# Redesigning a minibinder against a Streptomycetaceae tail assembly chaperone

The target is a tail assembly chaperone from Streptomycetaceae, or possibly one domain of it: MGYTNPYVLLQFPEVGDDVSVLMRNPQLMPPEALVPEDVPTDEKGEPLNSGDAMQASYKLIASLIVAWKVYEAFGSTDALDVDPDADPAEIFARLEGGTQERIGKVSAENVGRLPAVVLKRIMKEIEGVANPQ

The starting design is a helical minibinder of 94 residues: SEEEEAEIERKARRVAKRISRRLDRKTRRLARRVRRERGRREFISRAKKLKLRAIVIAWFWVHLGVDDEDLEEEVEEIIEATEAFIEAVAEEAA

Backbone model:
Amino acid sequence: MGYTNPYVLLQFPEVGDDVSVLMRNPQLMPPEALVPEDVPTDEKGEPLNSGDAMQASYKLIASLIVAWKVYEAFGSTDALDVDPDADPAEIFARLEGGTQERIGKVSAENVGRLPAVVLKRIMKEIEGVANPQ
Amino acid sequence: SEEEEAEIERKARRVAKRISRRLDRKTRRLARRVRRERGRREFISRAKKLKLRAIVIAWFWVHLGVDDEDLEEEVEEIIEATEAFIEAVAEEAA
Repeated sequence: MGYTNPYVLLQFPEVGDDVSVLMRNPQLMPPEALVPEDVPTDEKGEPLNSGDAMQASYKLIASLIVAWKVYEAFGSTDALDVDPDADPAEIFARLEGGTQERIGKVSAENVGRLPAVVLKRIMKEIEGVANPQ
Repeated sequence: SEEEEAEIERKARRVAKRISRRLDRKTRRLARRVRRERGRREFISRAKKLKLRAIVIAWFWVHLGVDDEDLEEEVEEIIEATEAFIEAVAEEAA
């Protein structure tokens, strides 16, 4: 309780019961606060390189995230080894043993490791910023 | 693959041109309403930043591989939201 006006809590039950992102509410921010920094552009203002633009987006996303409980995107077959009926402690041991690593630090680099479904949901919050009326 | 990356980049450039054309036209139209030179320069600078935001968000969707129909819908939503931001900035400057 308490994540209402200044924050948005994003939950992802389709990915995992404990997967969540707490971010600043973009609807309460001025439009210019949601502008990626350090994107090289031509004289008309168009970005020169999509890779640089993507990195700038990760920086912006990281700047809005207060806290999260997230994991690296699945490798090829590791997701198939998790037994949902197992003891939670056993599940943690298997996850630490080399399937998925929990991501702790909020940073642009770590945002880039998120599953696409998480990134899309975060970007929808950012994209929807407009004057309400 | 290298071919897939080239197609993504081509799509990203096409989207950027669509966004730039729409937003540059809006910005020029609104700039006429900002009579003071300093305010007009500030408005144009802020509008360019908002255009950059719009293009970068649209490129994010391109790189995440959404299908073309969803992409067209997202791009139009991005343009409309950004036009509203630019209008608000113009009213502050006027």

The site comprises a short target helix around P31, a loop from V35 to N49, and two helical stretches, S50 to I61 and A116 to E127. These stretches present a nonpolar patch of M54, I61, L119 and M123, bordered by K120, K124 and E127. The binder lays helix 2 across the site, while helix 1 meets the loop and helix 3 meets the charged border.

All structures and effects on binding here are computed estimates, untested by experiment. Each round starts from the best design so far, called the parent sequence.

## Round 1: L64E

Binder L64, at the end of helix 2, rests against target K120. Its replacement by glutamate is predicted to be neutral, so the parent sequence stands. E64 still touches K120 but forms no salt bridge, which may be why the complementary charge brings no advantage.

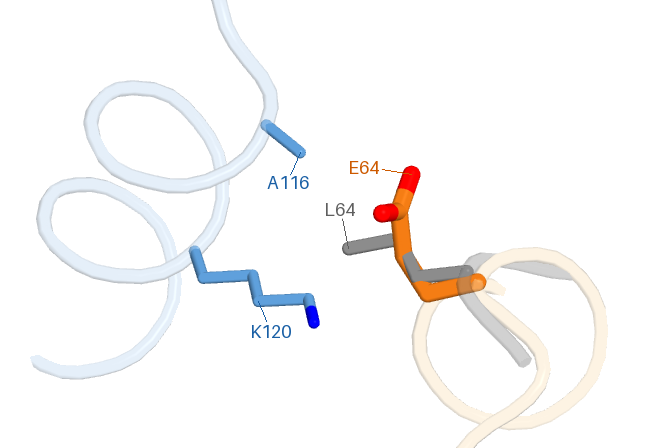
L64E beside target A116 and K120, with the old side chain gray, the new one orange and target residues blue. Dashes in these pictures mark polar contacts in a single prediction; some don't hold up in repeat predictions, and the text doesn't count them.

## Round 2: K51Y/V56N/W61D/F85Q

On helix 2, K51 hydrogen-bonds to the backbone of target K44, V56 meets target P36 and A53, and W61 covers target K120, M123 and K124 while bonding to E127. F85 on helix 3 touches target P31, V129 and A130.

The combination underperforms in silico and is dropped. Y51 leans on target K44, N56 bonds to target S57 and Q85 retains only target P31, while D61 has no stable partner. Lost nonpolar contact is a plausible cause, though no single replacement can be blamed.

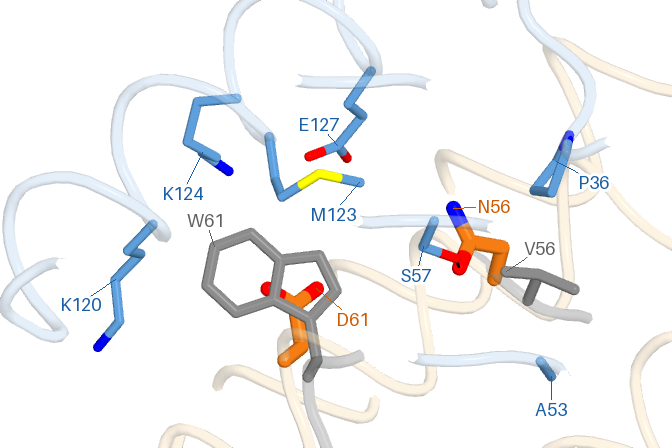
V56N and W61D with target P36, A53, S57, K120, M123, K124 and E127.

## Round 3: S20E

S20 on helix 1 hydrogen-bonds to target E46. With glutamate there, predicted binding is essentially unchanged, and serine stays. The bond gives way to a close approach of like charges, so this contact seems to matter little.

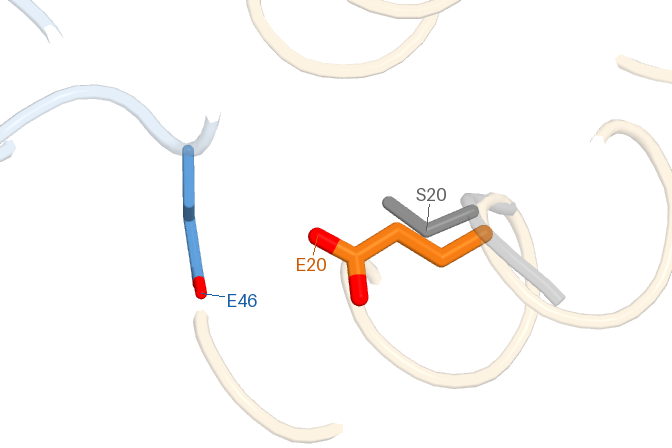
S20E next to target E46.

## Round 4: K48R

Binder K48 on helix 2 only grazes target E43. Arginine scores level with the parent sequence and is not kept. It reaches the E43 backbone with a hydrogen bond, which may be worth little more than the bond to water it would displace.

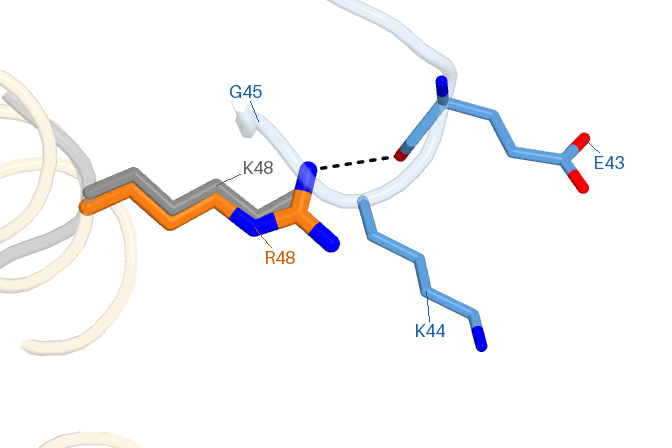
K48R alongside target E43, K44 and G45.

## Round 5: H63R

H63, late in helix 2, hydrogen-bonds to target S50 and lies against S50 and M54. The arginine variant outperforms the start in silico and becomes the parent sequence.

R63 preserves those contacts and extends to target G51. Binder E9 also gains a bond to the target S50 backbone, while binder F60 and L64 pick up target S57 and M54, respectively. The longer, flexible side chain probably fits the beginning of this target helix more closely while still donating a hydrogen bond.

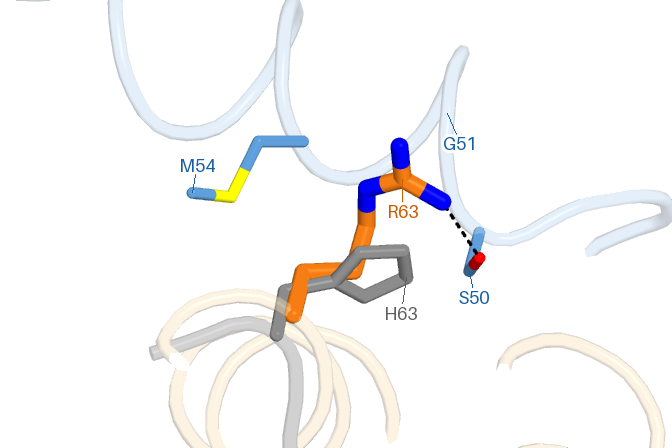
H63R with target S50, G51 and M54.

## Round 6: E9K/A12T/L52K/R63K

Binder E9 and R63 both hydrogen-bond to target S50, which A12 on helix 1 just brushes. L52 on helix 2 sits among target V35, T41 and P47.

Predicted binding is far weaker, and the set is discarded. K52 forms a salt bridge with target D38, T12 meets target P47 and K63 keeps the S50 bond, but K9 loses it. The binder shifts, and its R13 releases the backbone of target P47 and L48. Disturbing the hold of helix 1 may well outweigh the new charge pairing.

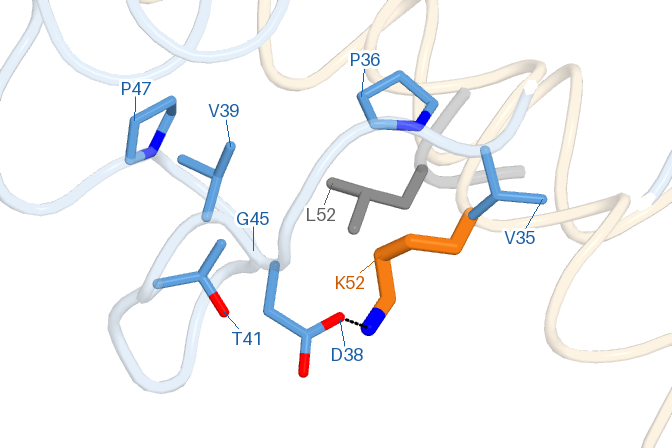
L52K against the target loop, including V35, D38, T41 and P47.

## Round 7: I57M

I57, midway along helix 2, contacts target M123 and E127. Methionine makes no appreciable difference in silico and is not adopted. It adds target I126, but isoleucine apparently covers this surface well enough already.

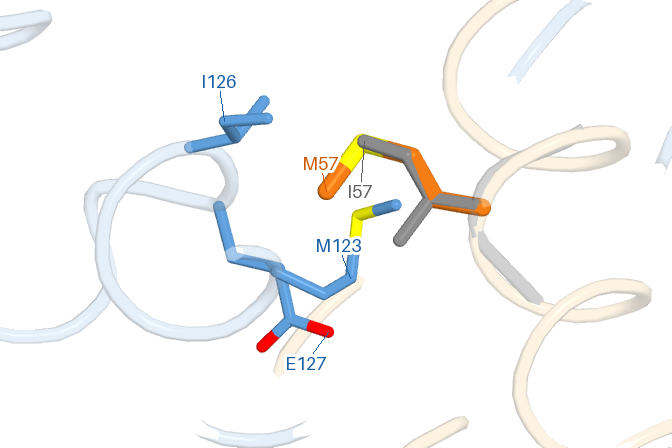
I57M with target M123, I126 and E127.

## Round 8: I57R/W59Y/R63V/E74Y

On helix 2, I57 faces target M123 and E127, W59 spans target P47, N49, S50 and A53, and R63 bonds to target S50. E74 on helix 3 makes a salt bridge with target K124.

Together the replacements are predicted to be neutral, leaving the parent sequence in place. R57 bonds to target N131, Y59 keeps most of the tryptophan's partners, V63 touches only target M54, and Y74 scarcely reaches target K124. The binder also moves, so gains and losses may cancel in the new position.

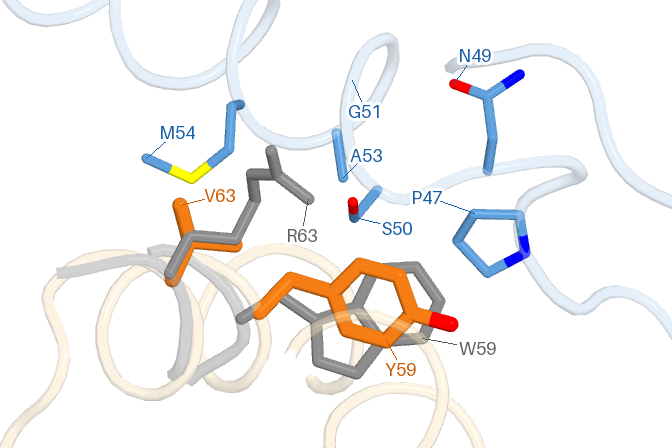
W59Y and R63V with target P47, N49, S50, G51, A53 and M54.

## Round 9: L52V

Binder L52 nestles against V35, T41 and P47 of the target loop. Valine scores about the same, and leucine is retained. V52 meets target V39 instead, and binder I55 and V56 gain loop contacts, suggesting that the loop can accommodate a smaller nonpolar group.

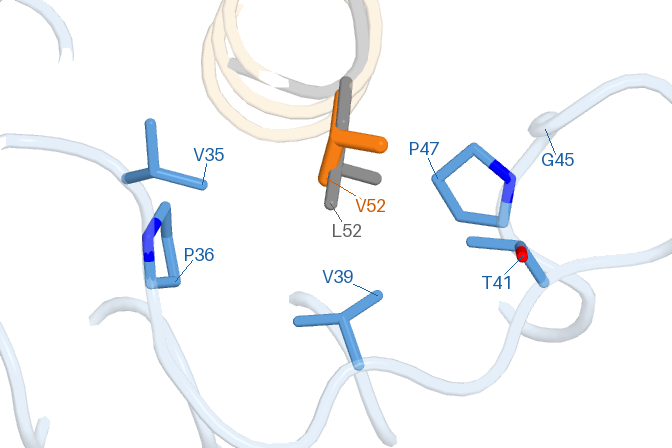
L52V near target V35, V39, T41 and P47.

## Round 10: R53M

R53 on helix 2 lies along target L34 and V35 and hydrogen-bonds to the backbone of target I126. The replacement is predicted to be deleterious and is rejected. Methionine keeps the nonpolar contacts but cannot make that bond. Arginine probably ties distant parts of the target chain together, using its aliphatic stem for one and its guanidinium for the other.

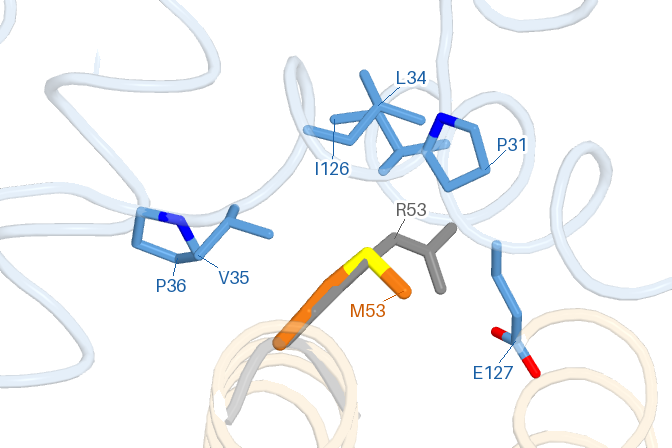
R53M with target L34, V35, I126 and their neighbors.

## Round 11: F60Y

F60 on helix 2 sits among target M54, S57, I61, L119 and M123. Tyrosine scores far below the parent sequence and is not kept.

Y60 bonds to the backbone of target K120 but loses S57 and I61, and neighboring binder W61 comes off target M123. In this sequence, satisfying the hydroxyl appears to draw the ring away from its nonpolar seat.

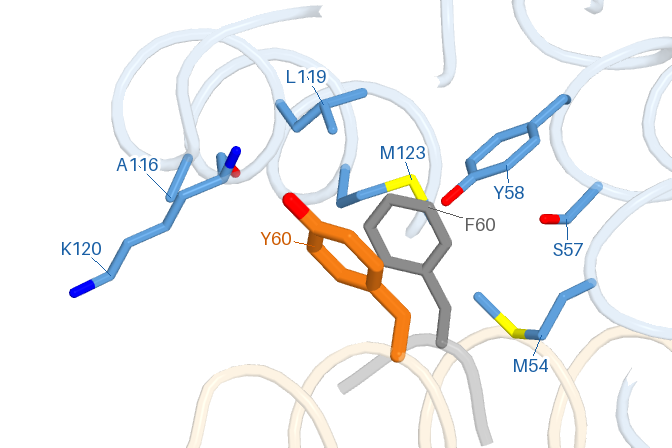
F60Y among target M54, S57, L119, K120 and M123.

## Round 12: A12I

A12 on helix 1 makes only glancing contact with target S50. By the model, the isoleucine variant is less likely to bind, so alanine stays. I12 now presses on S50, but binder E9 and R13 lose their bonds to the target backbone. The branched side chain may prop helix 1 away, and the R13 bonds also vanish in the round 6 set containing A12T.

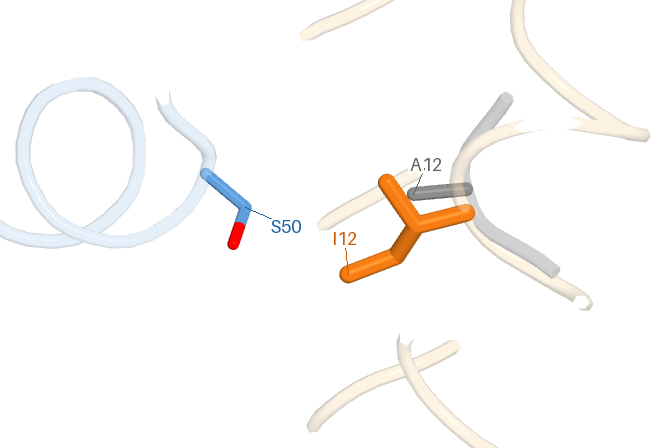
A12I beside target S50.

## Round 13: K49W

Binder K49 on helix 2 is just within reach of target V35. Tryptophan leaves predicted binding about where it is and is not carried forward. It covers target E32 and V35, but binder R46 and L50 lose packing against E32, so it may simply trade one contact for another.

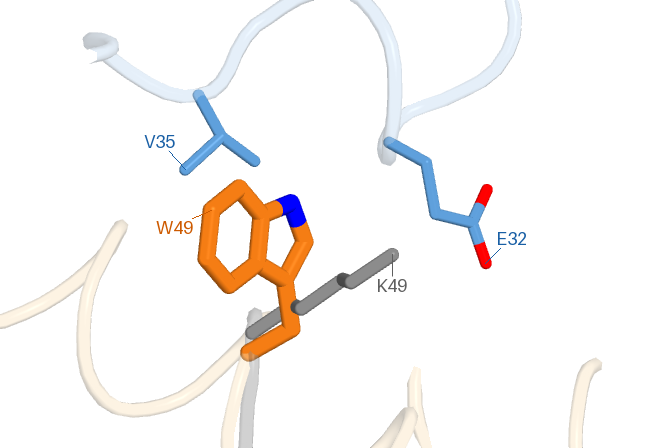
K49W with target E32 and V35.

## Round 14: W61F

Binder W61 lies across target K120, M123 and K124 and donates a hydrogen bond to E127. Phenylalanine is predicted to be beneficial and enters the parent sequence.

F61 keeps the packing without the bond, and binder L64 gains target L119. The indole's hydrogen bond thus looks dispensable, and a smaller ring may settle more easily against the methionine and the lysine stems.

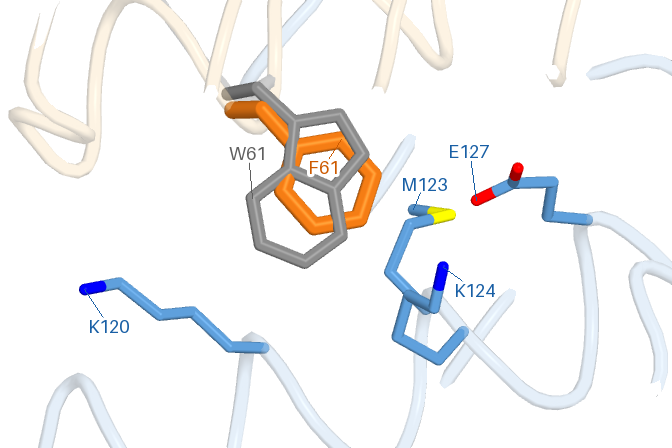
W61F against target K120, M123, K124 and E127.

## Round 15: R13K/K49L/W59I/A81I

R13 on helix 1 bonds to the backbone of target P47 and L48, and binder W59 covers target P47, N49, S50 and A53. Binder K49 skims target V35, as A81 on helix 3 does target E127 and V129.

Predicted binding is stronger, and all four replacements are carried forward. L49 now lies against target E32 and V35, and I81 against target E127 and V129. K13 retains the bond to target L48, while I59 gives up only target N49. Filling out loose edges with aliphatic side chains is a reasonable explanation, but the contributions cannot be separated.

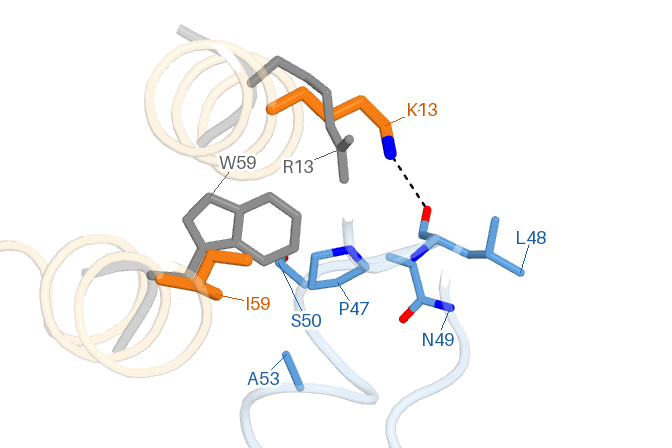
W59I and R13K with target P47, L48, N49, S50 and A53.

## Round 16: L49S/R53V/E74P/I81R

Binder L49 touches target E32 and V35, and R53 links target P31 and V35 to the backbone of I126 and E127. On helix 3, E74 pairs with target K124 and I81 meets target E127 and V129.

This variant scores below the parent sequence and is set aside. S49 keeps only target V35, V53 makes only nonpolar contacts, and P74 loses the salt bridge. R81 takes over the bonds to the target backbone, apparently without making up for these losses. Proline may also strain helix 3.

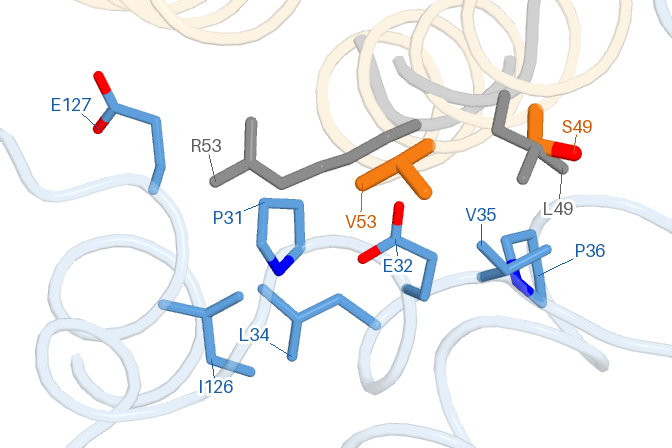
R53V and L49S near target P31, E32, V35, I126 and E127.

## Round 17: F60Y

Binder F60, now flanked by I59 and F61, contacts target M54, S57, Y58, I61, L119 and M123. Here tyrosine is predicted to be neutral, and phenylalanine stays.

Y60 retains all those partners and bonds to the backbone of target L119. The contrast with round 11 suggests that smaller neighbors let the hydroxyl find a partner without unseating the ring, although the two backgrounds also differ elsewhere.

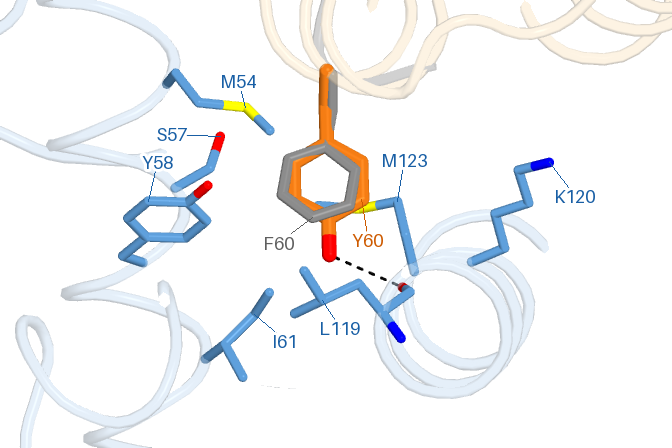
F60Y among target M54, S57, Y58, I61, L119 and M123.

## Round 18: L52V/R53V/I55M/F61E

On helix 2, L52 and I55 both touch target P47, R53 bonds to the backbone of target I126 and E127, and F61 covers target K120, M123 and K124.

The variant underperforms by a wide margin in silico and is discarded. It cannot be placed reliably on the target, so there are no new contacts to interpret. Losing both the arginine and the aromatic ring is a likely cause, given rounds 2 and 10, but this remains an inference.

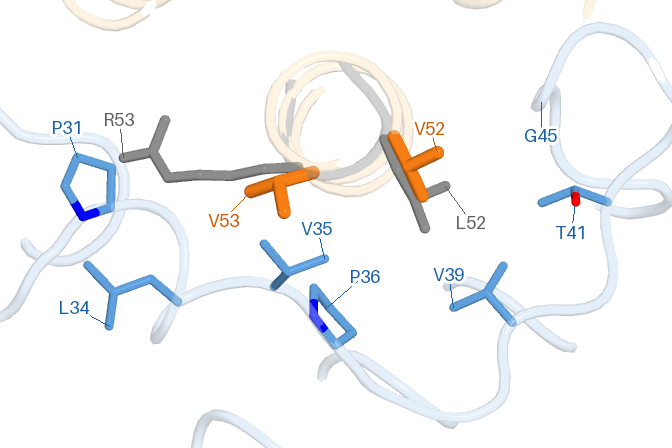
R53V and L52V, superimposed on the parent sequence's pose, near target P31, L34, V35, P36, V39 and T41.

## The resulting design and what the target favors

The best design is that of round 15, carrying R13K/K49L/W59I/W61F/H63R/A81I: SEEEEAEIERKAKRVAKRISRRLDRKTRRLARRVRRERGRREFISRAKLLKLRAIVIAIFFVRLGVDDEDLEEEVEEIIEITEAFIEAVAEEAA

It scores far above the start, and its interface is predicted with confidence.

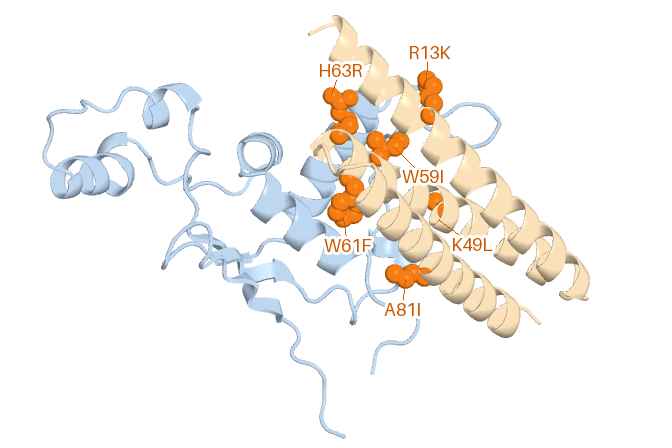
The final complex, with the target pale blue, the binder pale orange and side chains that differ from the start as orange spheres.

The predictions favor a largely nonpolar face on helix 2, with F60 in the patch around target M54, I61, L119 and M123, and a compact aromatic ring at binder position 61. They also favor arginine at binder 53, reaching the target backbone at I126, and arginine over histidine at binder 63, beside target S50. Aliphatic side chains at binder 49, 59 and 81 are supported only as a group, together with K13. Helix 1 does best with a small residue at 12, leaving positions 9 and 13 free to bond to the target backbone.

The replacements tested singly at binder 20, 48, 52, 57 and 64 make little predicted difference, even when they add a contact. The models argue against bulk at binder 12, losing the hydrogen-bond donor at 53 and, less certainly, an acid at 61. Tyrosine at 60 is predicted to be very costly in one background and neutral in another, making phenylalanine the safer choice.